Scientist: The target is a bacterial anti-sigma factor antagonist: MEINITQKDNLQIATIKGDIDSSVASEVTETIVPLVTENAKIILDMTEVEYMSSAGLRILLSTHRQATAKEAKLILVGLSEDIKDTMSVTGFLDFFTVSDSIDDAKKQLEG

The starting design is an 82-residue minibinder: SEEIRRLYREFLELYQTGGPLRHYDRFFDLFMIIYRSAAAEGDEALMRELREKFRTFIIAFLRLDSDGDEASFAAALRAARQ

Folding the sequences together gives this model.
């Protein structure tokens, strides 16, 4: 599991590669949640995430909670169909903005 | 089935006692197992009930200032049920 962060102005793109499970949950949390600063714009690029456990979903909720507290915007990009299905069934998807690509996510953030 | 009924009782106990935060992985697993069983049997009422309770958990979680305070989570969960 690998996370790369690109920043331009107040837009931060965190690209996650590999599976997200409990063994890496602390690393993901400690890398992602601090990106959510006041009025930040955050894209989580999950295009190369094939599997995400319940621990990963909890990280997304914690990140969303921080985004709400900081009036930041969070968009999830590239969710696999399996991950989207799980999020839809549980109701997680209702709380997140999702996009198919970084370009689309950037457009939503401009709007 | 008898096993699904037992799992549902555990799910409800966690939900009612504020346990979904402390036992989140188990709460999530129980939801998925019971929901998939309900879907396979066409039990729309159970599917709807499970989704409502899990959504209430999500809302309660999002109202917390931080993780790990079971009393605050239990209060948030009661408030979200309304």
């Amino acid at each position: 599991m690998e996370i790369n962060i690109t920043q331009k102005d107040n837009l931060q793109i965190a690209t996650i590669k590999g599976d997200i499970d409990s063994s890496v949950a602390s690393e993901v949390t400690e890398t992602i949640v601090p990106l959510v600063t006041e009025n930040a714009k955050i894209i989580l690029d999950m295009t190369e995430v094939e599997y995400m456990s319940s621990a990963g979903l909890r990280i997304l909720l914690s990140t969303h909670r921080q985004a709400t507290a900081k009036e930041a915007k969070l968009i999830l990009v590239g969710l696999s169909e399996d991950i989207k299905d799980t999020m839809s069934v549980t109701g997680f998807l209702d709380f997140f903005t999702v996009s198919d690509s970084i370009d689309d996510a950037k457009k939503q953030l401009e709007g | 089935s008898e096993e699904i009924r037992r799992l549902y009782r555990e799910f409800l106990e966690l939900y009612q006692t504020g346990g979904p935060l402390r036992h989140y992985d188990r709460f999530f697993d129980l939801f998925m197992i019971i929901y998939r069983s309900a879907a396979a049997e066409g039990d729309e009422a159970l599917m709807r009930e499970l989704r409502e309770k899990f959504r209430t958990f999500i809302i309660a979680f999002l109202r917390l200032d931080s993780d790990g305070d079971e009393a605050s989570f239990a209060a948030a969960l009661r408030a979200a049920r309304q």

Where do they meet?

Colleague: At a mostly helical site, where the target's hydrophobic L57, L61, V89, F92 and F95 lie alongside charged R58, R65 and D94. The binder covers it with helices 2 and 3 and a loop. All structures and outcomes here come from computational predictions, not measurements. Each variant is built on the running best and compared with it, and its mutations carry forward only if it improves.

Scientist: Do L21V, L62F and L64I improve complementarity with the target?

Colleague: No, predicted binding worsens greatly. Binder F62 in helix 3 trades target F95 for L61, while the mutated loop residues lose faint contacts with target R58 and R65. Binder F61 also loses its backbone hydrogen bond to target R65, so the new ring may disturb its neighbor.

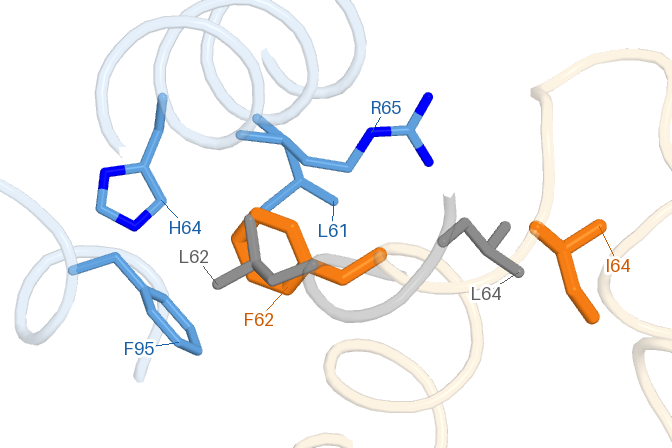
L62F and L64I near target L61, H64, R65 and F95, with old side chains gray, new ones orange and target residues blue. Throughout, dashed lines are the polar contacts of just the one model drawn; the text goes by what most predictions agree on, which may be fewer bonds.

Scientist: What would you expect from F28L, F61D and L62W?

Colleague: Expect much weaker binding. The pose shifts, binder L28 leaves target L57 and T90, and binder W62 leaves target H64 and F95. Binder D61 pairs with target R58, but that salt bridge apparently cannot replace the lost packing.

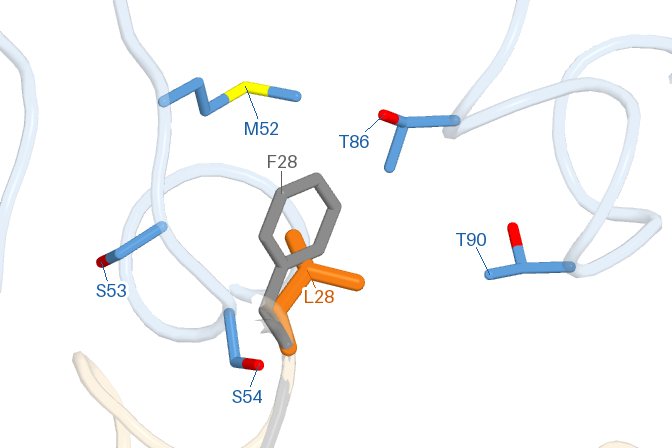
F28L near target S53, S54, T86 and T90, with the old binder overlaid on the new pose.

Scientist: Is the L21M, F31W, I58E variant likely to gain or lose affinity?

Colleague: It is predicted to lose a great deal, and no reliable pose emerges. Binder I58 normally sits against target L61, F92 and F95, where burying a charge is probably costly, though the other mutations may contribute.

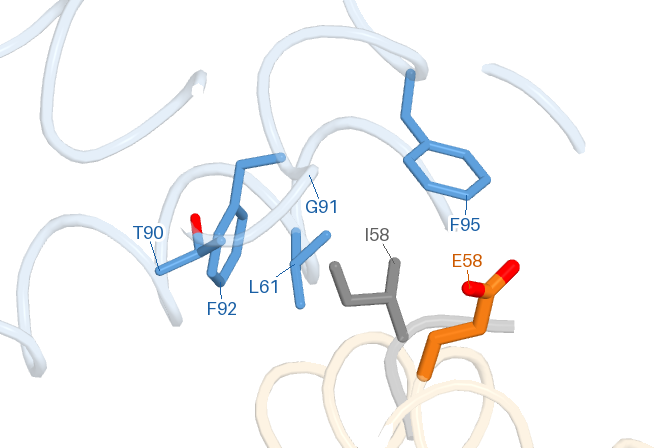
I58E overlaid on the earlier pose, near target L61, F92 and F95.

Scientist: Do R55Y and S66A improve the fit?

Colleague: No, predicted binding is about unchanged. Binder Y55 replaces a salt bridge to target D94 with packing against G91, D94 and F95, perhaps an even trade. Binder A66 and D67 lose a faint contact and a salt bridge, respectively, with target R65.

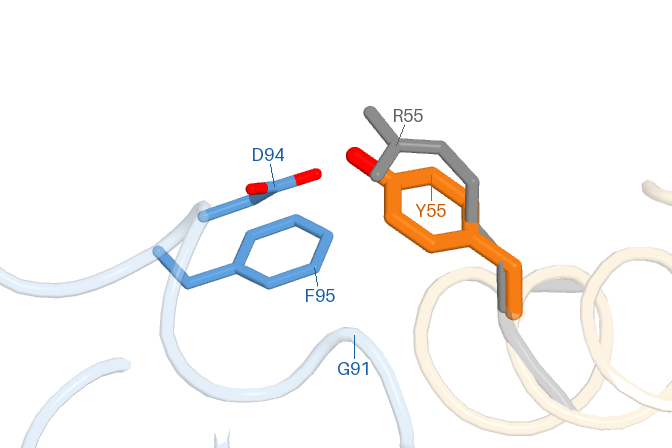
R55Y near target G91, D94 and F95.

Scientist: What should happen with L21N and G68D?

Colleague: Expect stronger binding, making this the running best. Where leucine only grazes target R58, binder N21 hydrogen-bonds to it through backbone and side chain, and the backbone of binder D67 joins in. Binder D68 has no steady contact, though its charge may suit the nearby arginine.

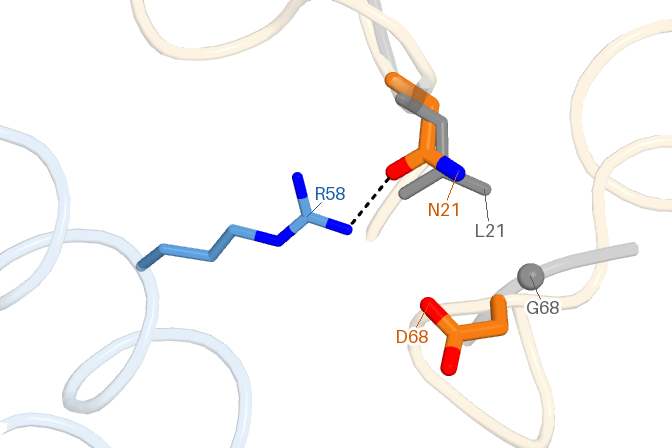
L21N and G68D near target R58.

Scientist: Assess the affinity of the I58E, S66D, D68K variant.

Colleague: A large loss is predicted, with no dependable pose. Glutamate again replaces the isoleucine facing the target's hydrophobic patch, a plausible cause, although the loop charges change too.

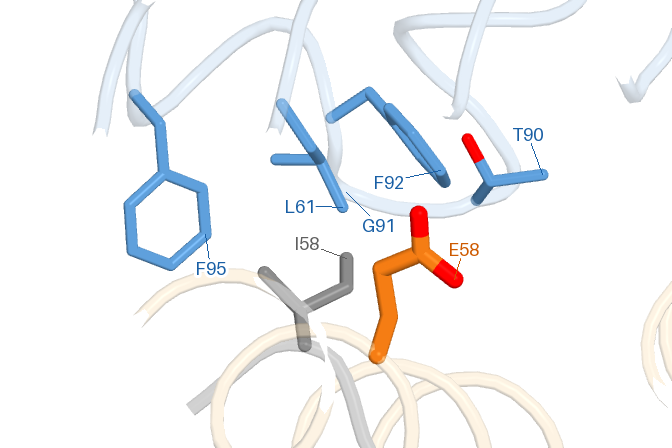
I58E superimposed on the earlier pose, beside target L61, F92 and F95.

Scientist: Do F31Y, F54M and I58L improve complementarity?

Colleague: No, modelled binding worsens. Binder Y31 adds a hydrogen bond to the backbone of target V89, and binder L58 keeps isoleucine's partners. However, binder M54 loses target F92, and binder D67 loses its backbone bond to target R58, which may outweigh the gain.

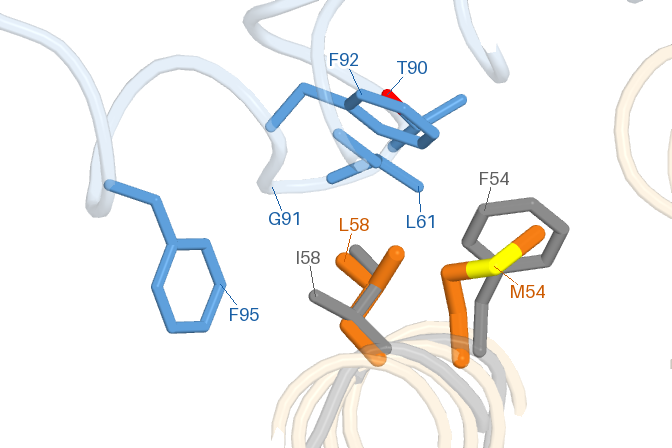
I58L and F54M near target L61, T90, F92 and F95.

Scientist: What would you expect from F61L and D67S?

Colleague: Expect weaker binding. The smaller leucine still touches target L61 but stops packing against R58 and R65. Binder S67, shorter and uncharged, gives up aspartate's bonds to target R58, S62 and R65. Either loss could matter.

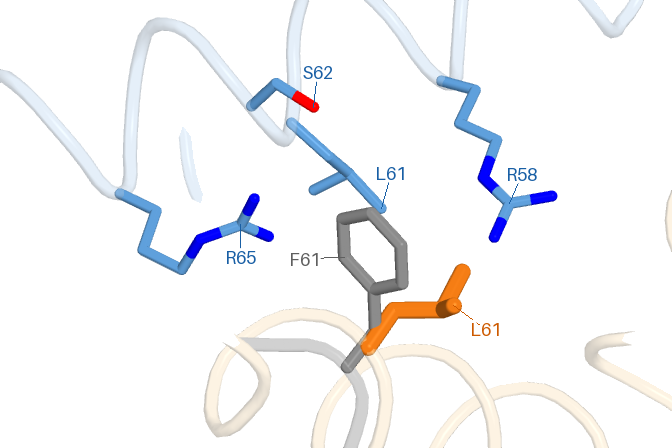
F61L near target R58, L61, S62 and R65.

Scientist: Would I58Y, L62Q and D67E gain or lose affinity?

Colleague: They are predicted to lose heavily, and the binder cannot be placed reliably. Tyrosine may be too bulky, and glutamine too polar, for the surface around target L61 and F95 that the original side chains cover.

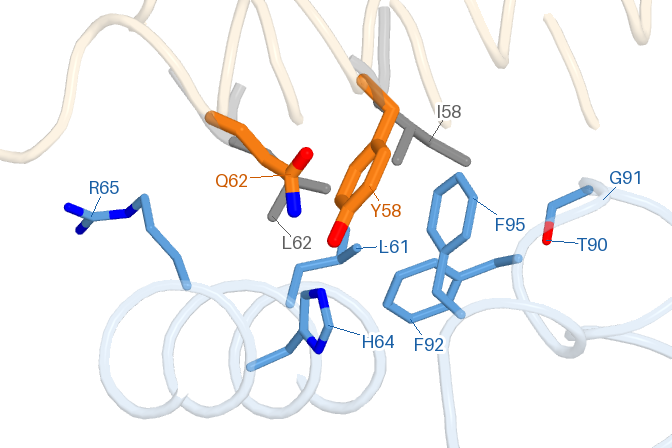
I58Y and L62Q near target L61, H64, F92 and F95.

Scientist: Do Y24H, M32L and R55E improve the interface?

Colleague: No, computed binding is far worse. The pose shifts, separating binder I58 from target F95 and binder F61 from target L61. Binder H24 hydrogen-bonds to target S54 but lacks tyrosine's packing, while binder L32 keeps its partners. Binder E55 makes no lasting contact, possibly repelled by target D94.

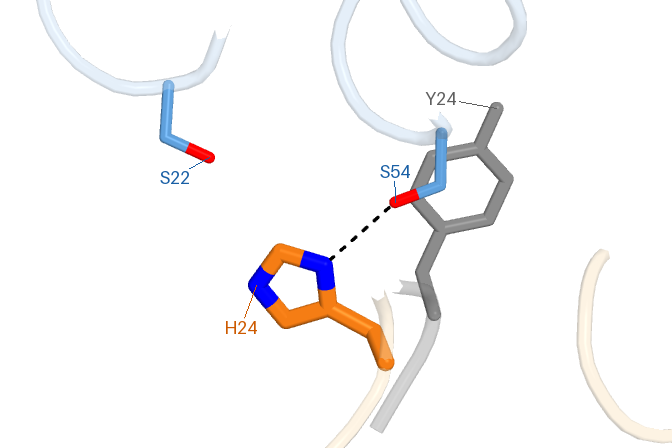
Y24H near target S22 and S54, with the old binder overlaid on the new pose.

Scientist: What would Y35L, F61E and L64Q do?

Colleague: Expect far weaker binding, with no trustworthy pose. Removing the rings that rest on target V89 and on R58, L61 and R65 probably strips packing from both contacting helices.

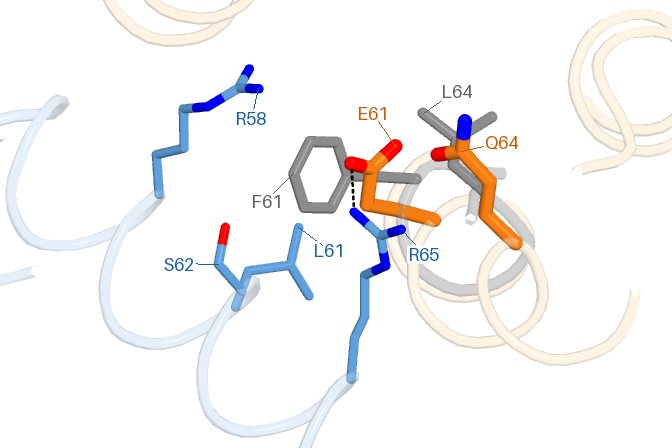
F61E and L64Q near target R58, L61 and R65.

Scientist: Assess F28T, F61S and D67G for affinity.

Colleague: A large loss is expected. Binder T28 no longer reaches target L57 or T86, binder S61 packs only against target L61, and binder G67 loses aspartate's polar bonds. These small residues probably leave too much of the site uncovered.

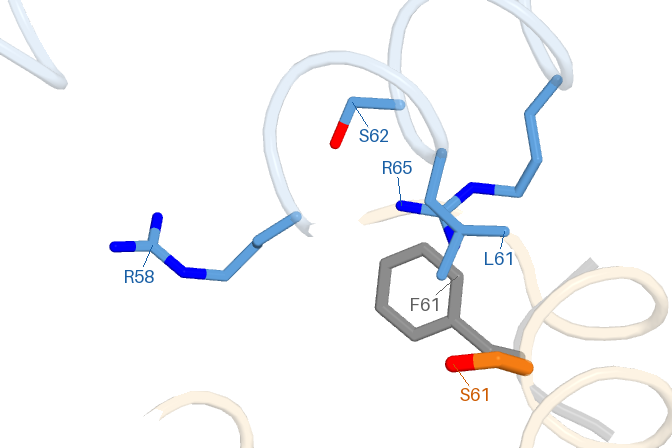
F61S near target R58, L61 and R65.

Scientist: Does L64A improve complementarity?

Colleague: Yes, predicted binding improves, and this becomes the running best. This loop residue bonds to target R65 through its backbone both before and after. The gain belongs to this mutation alone, but the contacts do not explain it.

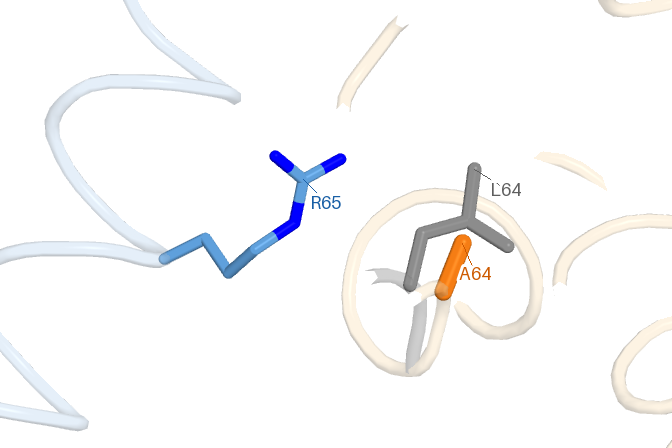
L64A near target R65.

Scientist: What would you expect from D25E, F54M and L77F?

Colleague: Expect stronger binding, so all three carry forward. Binder M54 keeps phenylalanine's packing against target T90 and F92. Binder E25 loses the hydrogen bond to target S54, and F77 in binder helix 4 has no steady target contact. Target R58 gains a salt bridge with binder D68, which may help, while losing a hydrogen bond from binder N21. No single mutation can take the credit.

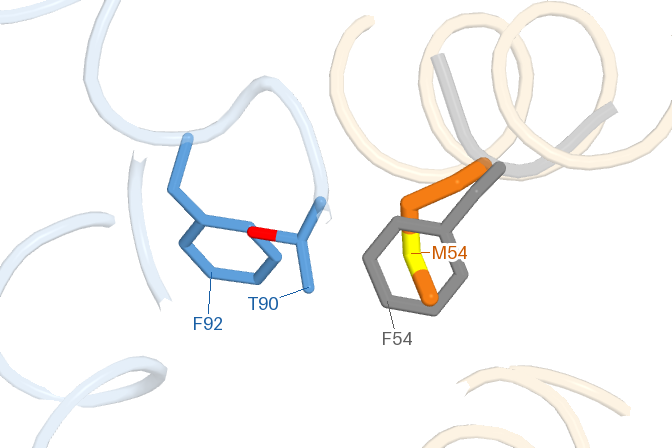
F54M near target T90 and F92.

Scientist: Are E25T and M54T likely to raise or lower affinity?

Colleague: They are predicted to lower it sharply. Binder T25 only brushes target S54. Binder T54 exchanges hydrophobic packing for a hydrogen bond to the backbone of target T90, and binder F28 loses target S54, L57 and T86. Threonine may be too short to support that packing.

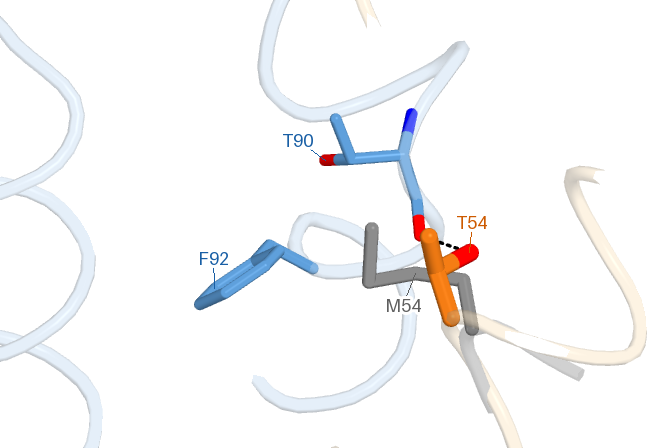
M54T near target T90 and F92.

Scientist: Do F31K, Y35I and R51E improve the fit?

Colleague: No, predicted binding worsens greatly, leaving no credible pose. The mutations remove rings lying against target V89 and an arginine bonded to the backbone of target S88 and V89. Glutamate cannot donate those hydrogen bonds, which may contribute.

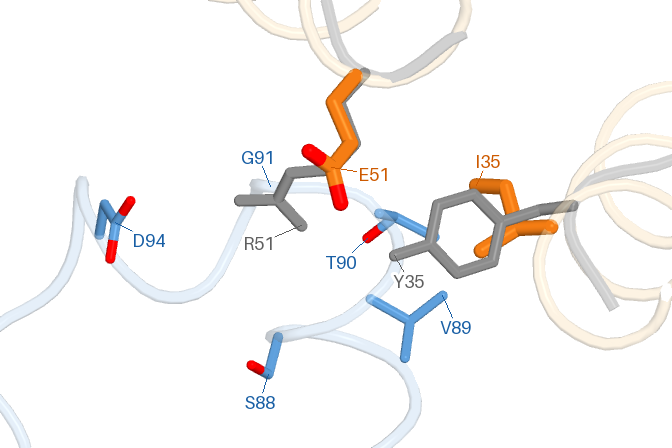
R51E and Y35I near target S88, V89 and T90.

Scientist: What should follow from N21Q and F61W?

Colleague: Expect weaker binding. Binder Q21 loses a light touch on target R58. Binder W61 keeps its backbone bond to target R65 but stops packing there, and binder I58 loses target L61, suggesting that the larger ring displaces its neighbors.

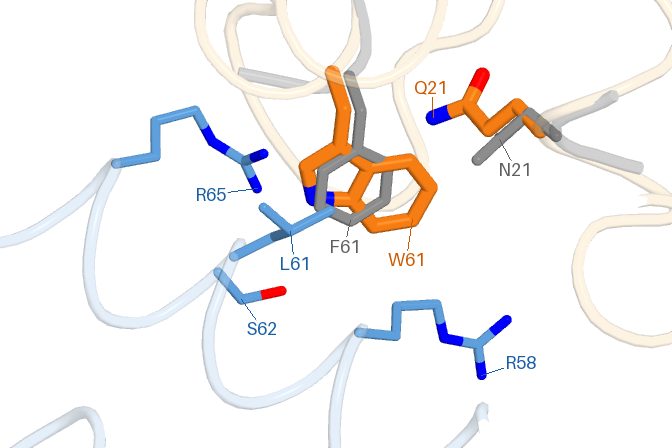
F61W and N21Q near target R58, L61 and R65.

Scientist: Assess whether M32L, R51I and R55K gain or lose affinity.

Colleague: They are predicted to lose substantially. Binder L32 loses target V89, binder I51 cannot bond to the target backbone as arginine does, and binder K55 gives up the salt bridge to target D94 and the packing against F95. Together they seem to loosen this edge of the interface.

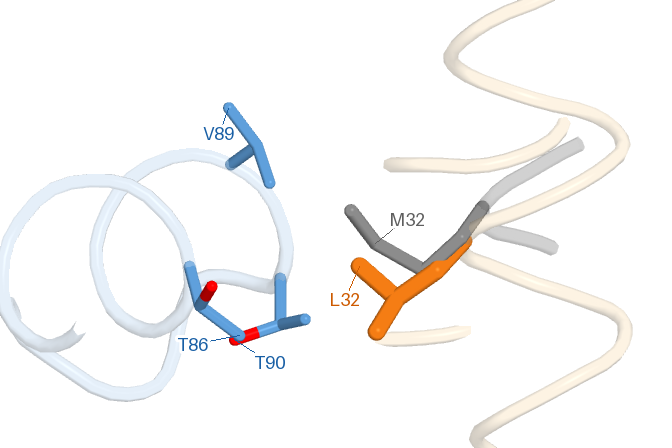
M32L near target T86, V89 and T90.

Scientist: Do M54L, R55N and D68F improve complementarity?

Colleague: No, modelled binding is much worse, and the pose is uncertain. The mutations remove the charges paired with target D94 and R58 and reshape the side chain facing T90 and F92. Any of these could contribute.

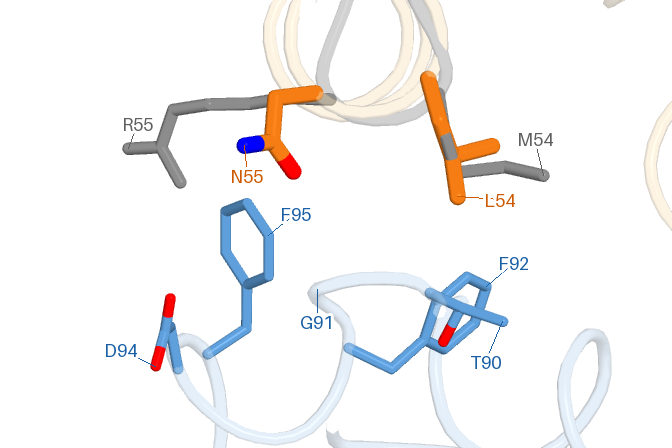
M54L and R55N near target T90, F92, D94 and F95.

Scientist: Which design is best overall?

Colleague: The one carrying L21N, D25E, F54M, L64A, G68D and L77F. Its interface is confidently modelled, and it is predicted to bind far better than the start: SEEIRRLYREFLELYQTGGPNRHYERFFDLFMIIYRSAAAEGDEALMRELREKMRTFIIAFLRADSDDDEASFAAAFRAARQ

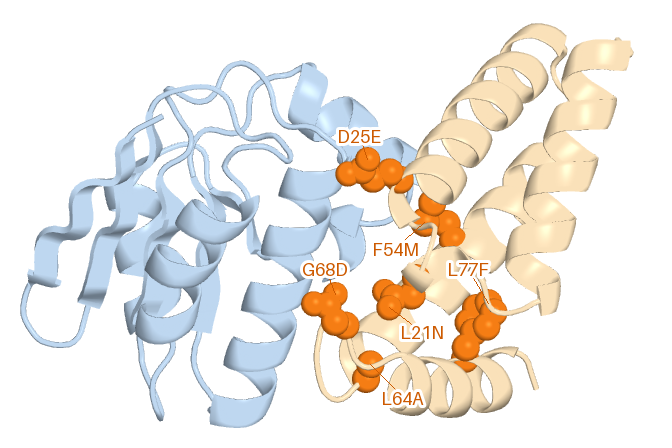
The final complex, with the target pale blue, the binder pale orange and side chains that differ from the start as orange spheres.

Scientist: What does this target want from a binder?

Colleague: The predictions favor a hydrophobic center with polar edges. On binder helix 2, aromatic Y24 meets target S54 and R58, while F28, F31, M32 and Y35 supply large side chains over target L57, T86, V89 and T90. On binder helix 3, nonpolar M54, I58, F61 and L62 cover target L61, F92 and F95.

At the edges, they favor binder R51 against the target backbone, arginine or tyrosine at binder position 55 beside target D94, and acidic binder D67 and D68 facing target R65 and R58. Alanine is preferred to leucine at binder position 64.

They disfavor charged residues at binder positions 31, 58 and 61, smaller side chains at 28, threonine at 54, and either shrinking or enlarging F61. Most of these preferences are inferred from mutations made together, so each is less certain than the overall pattern.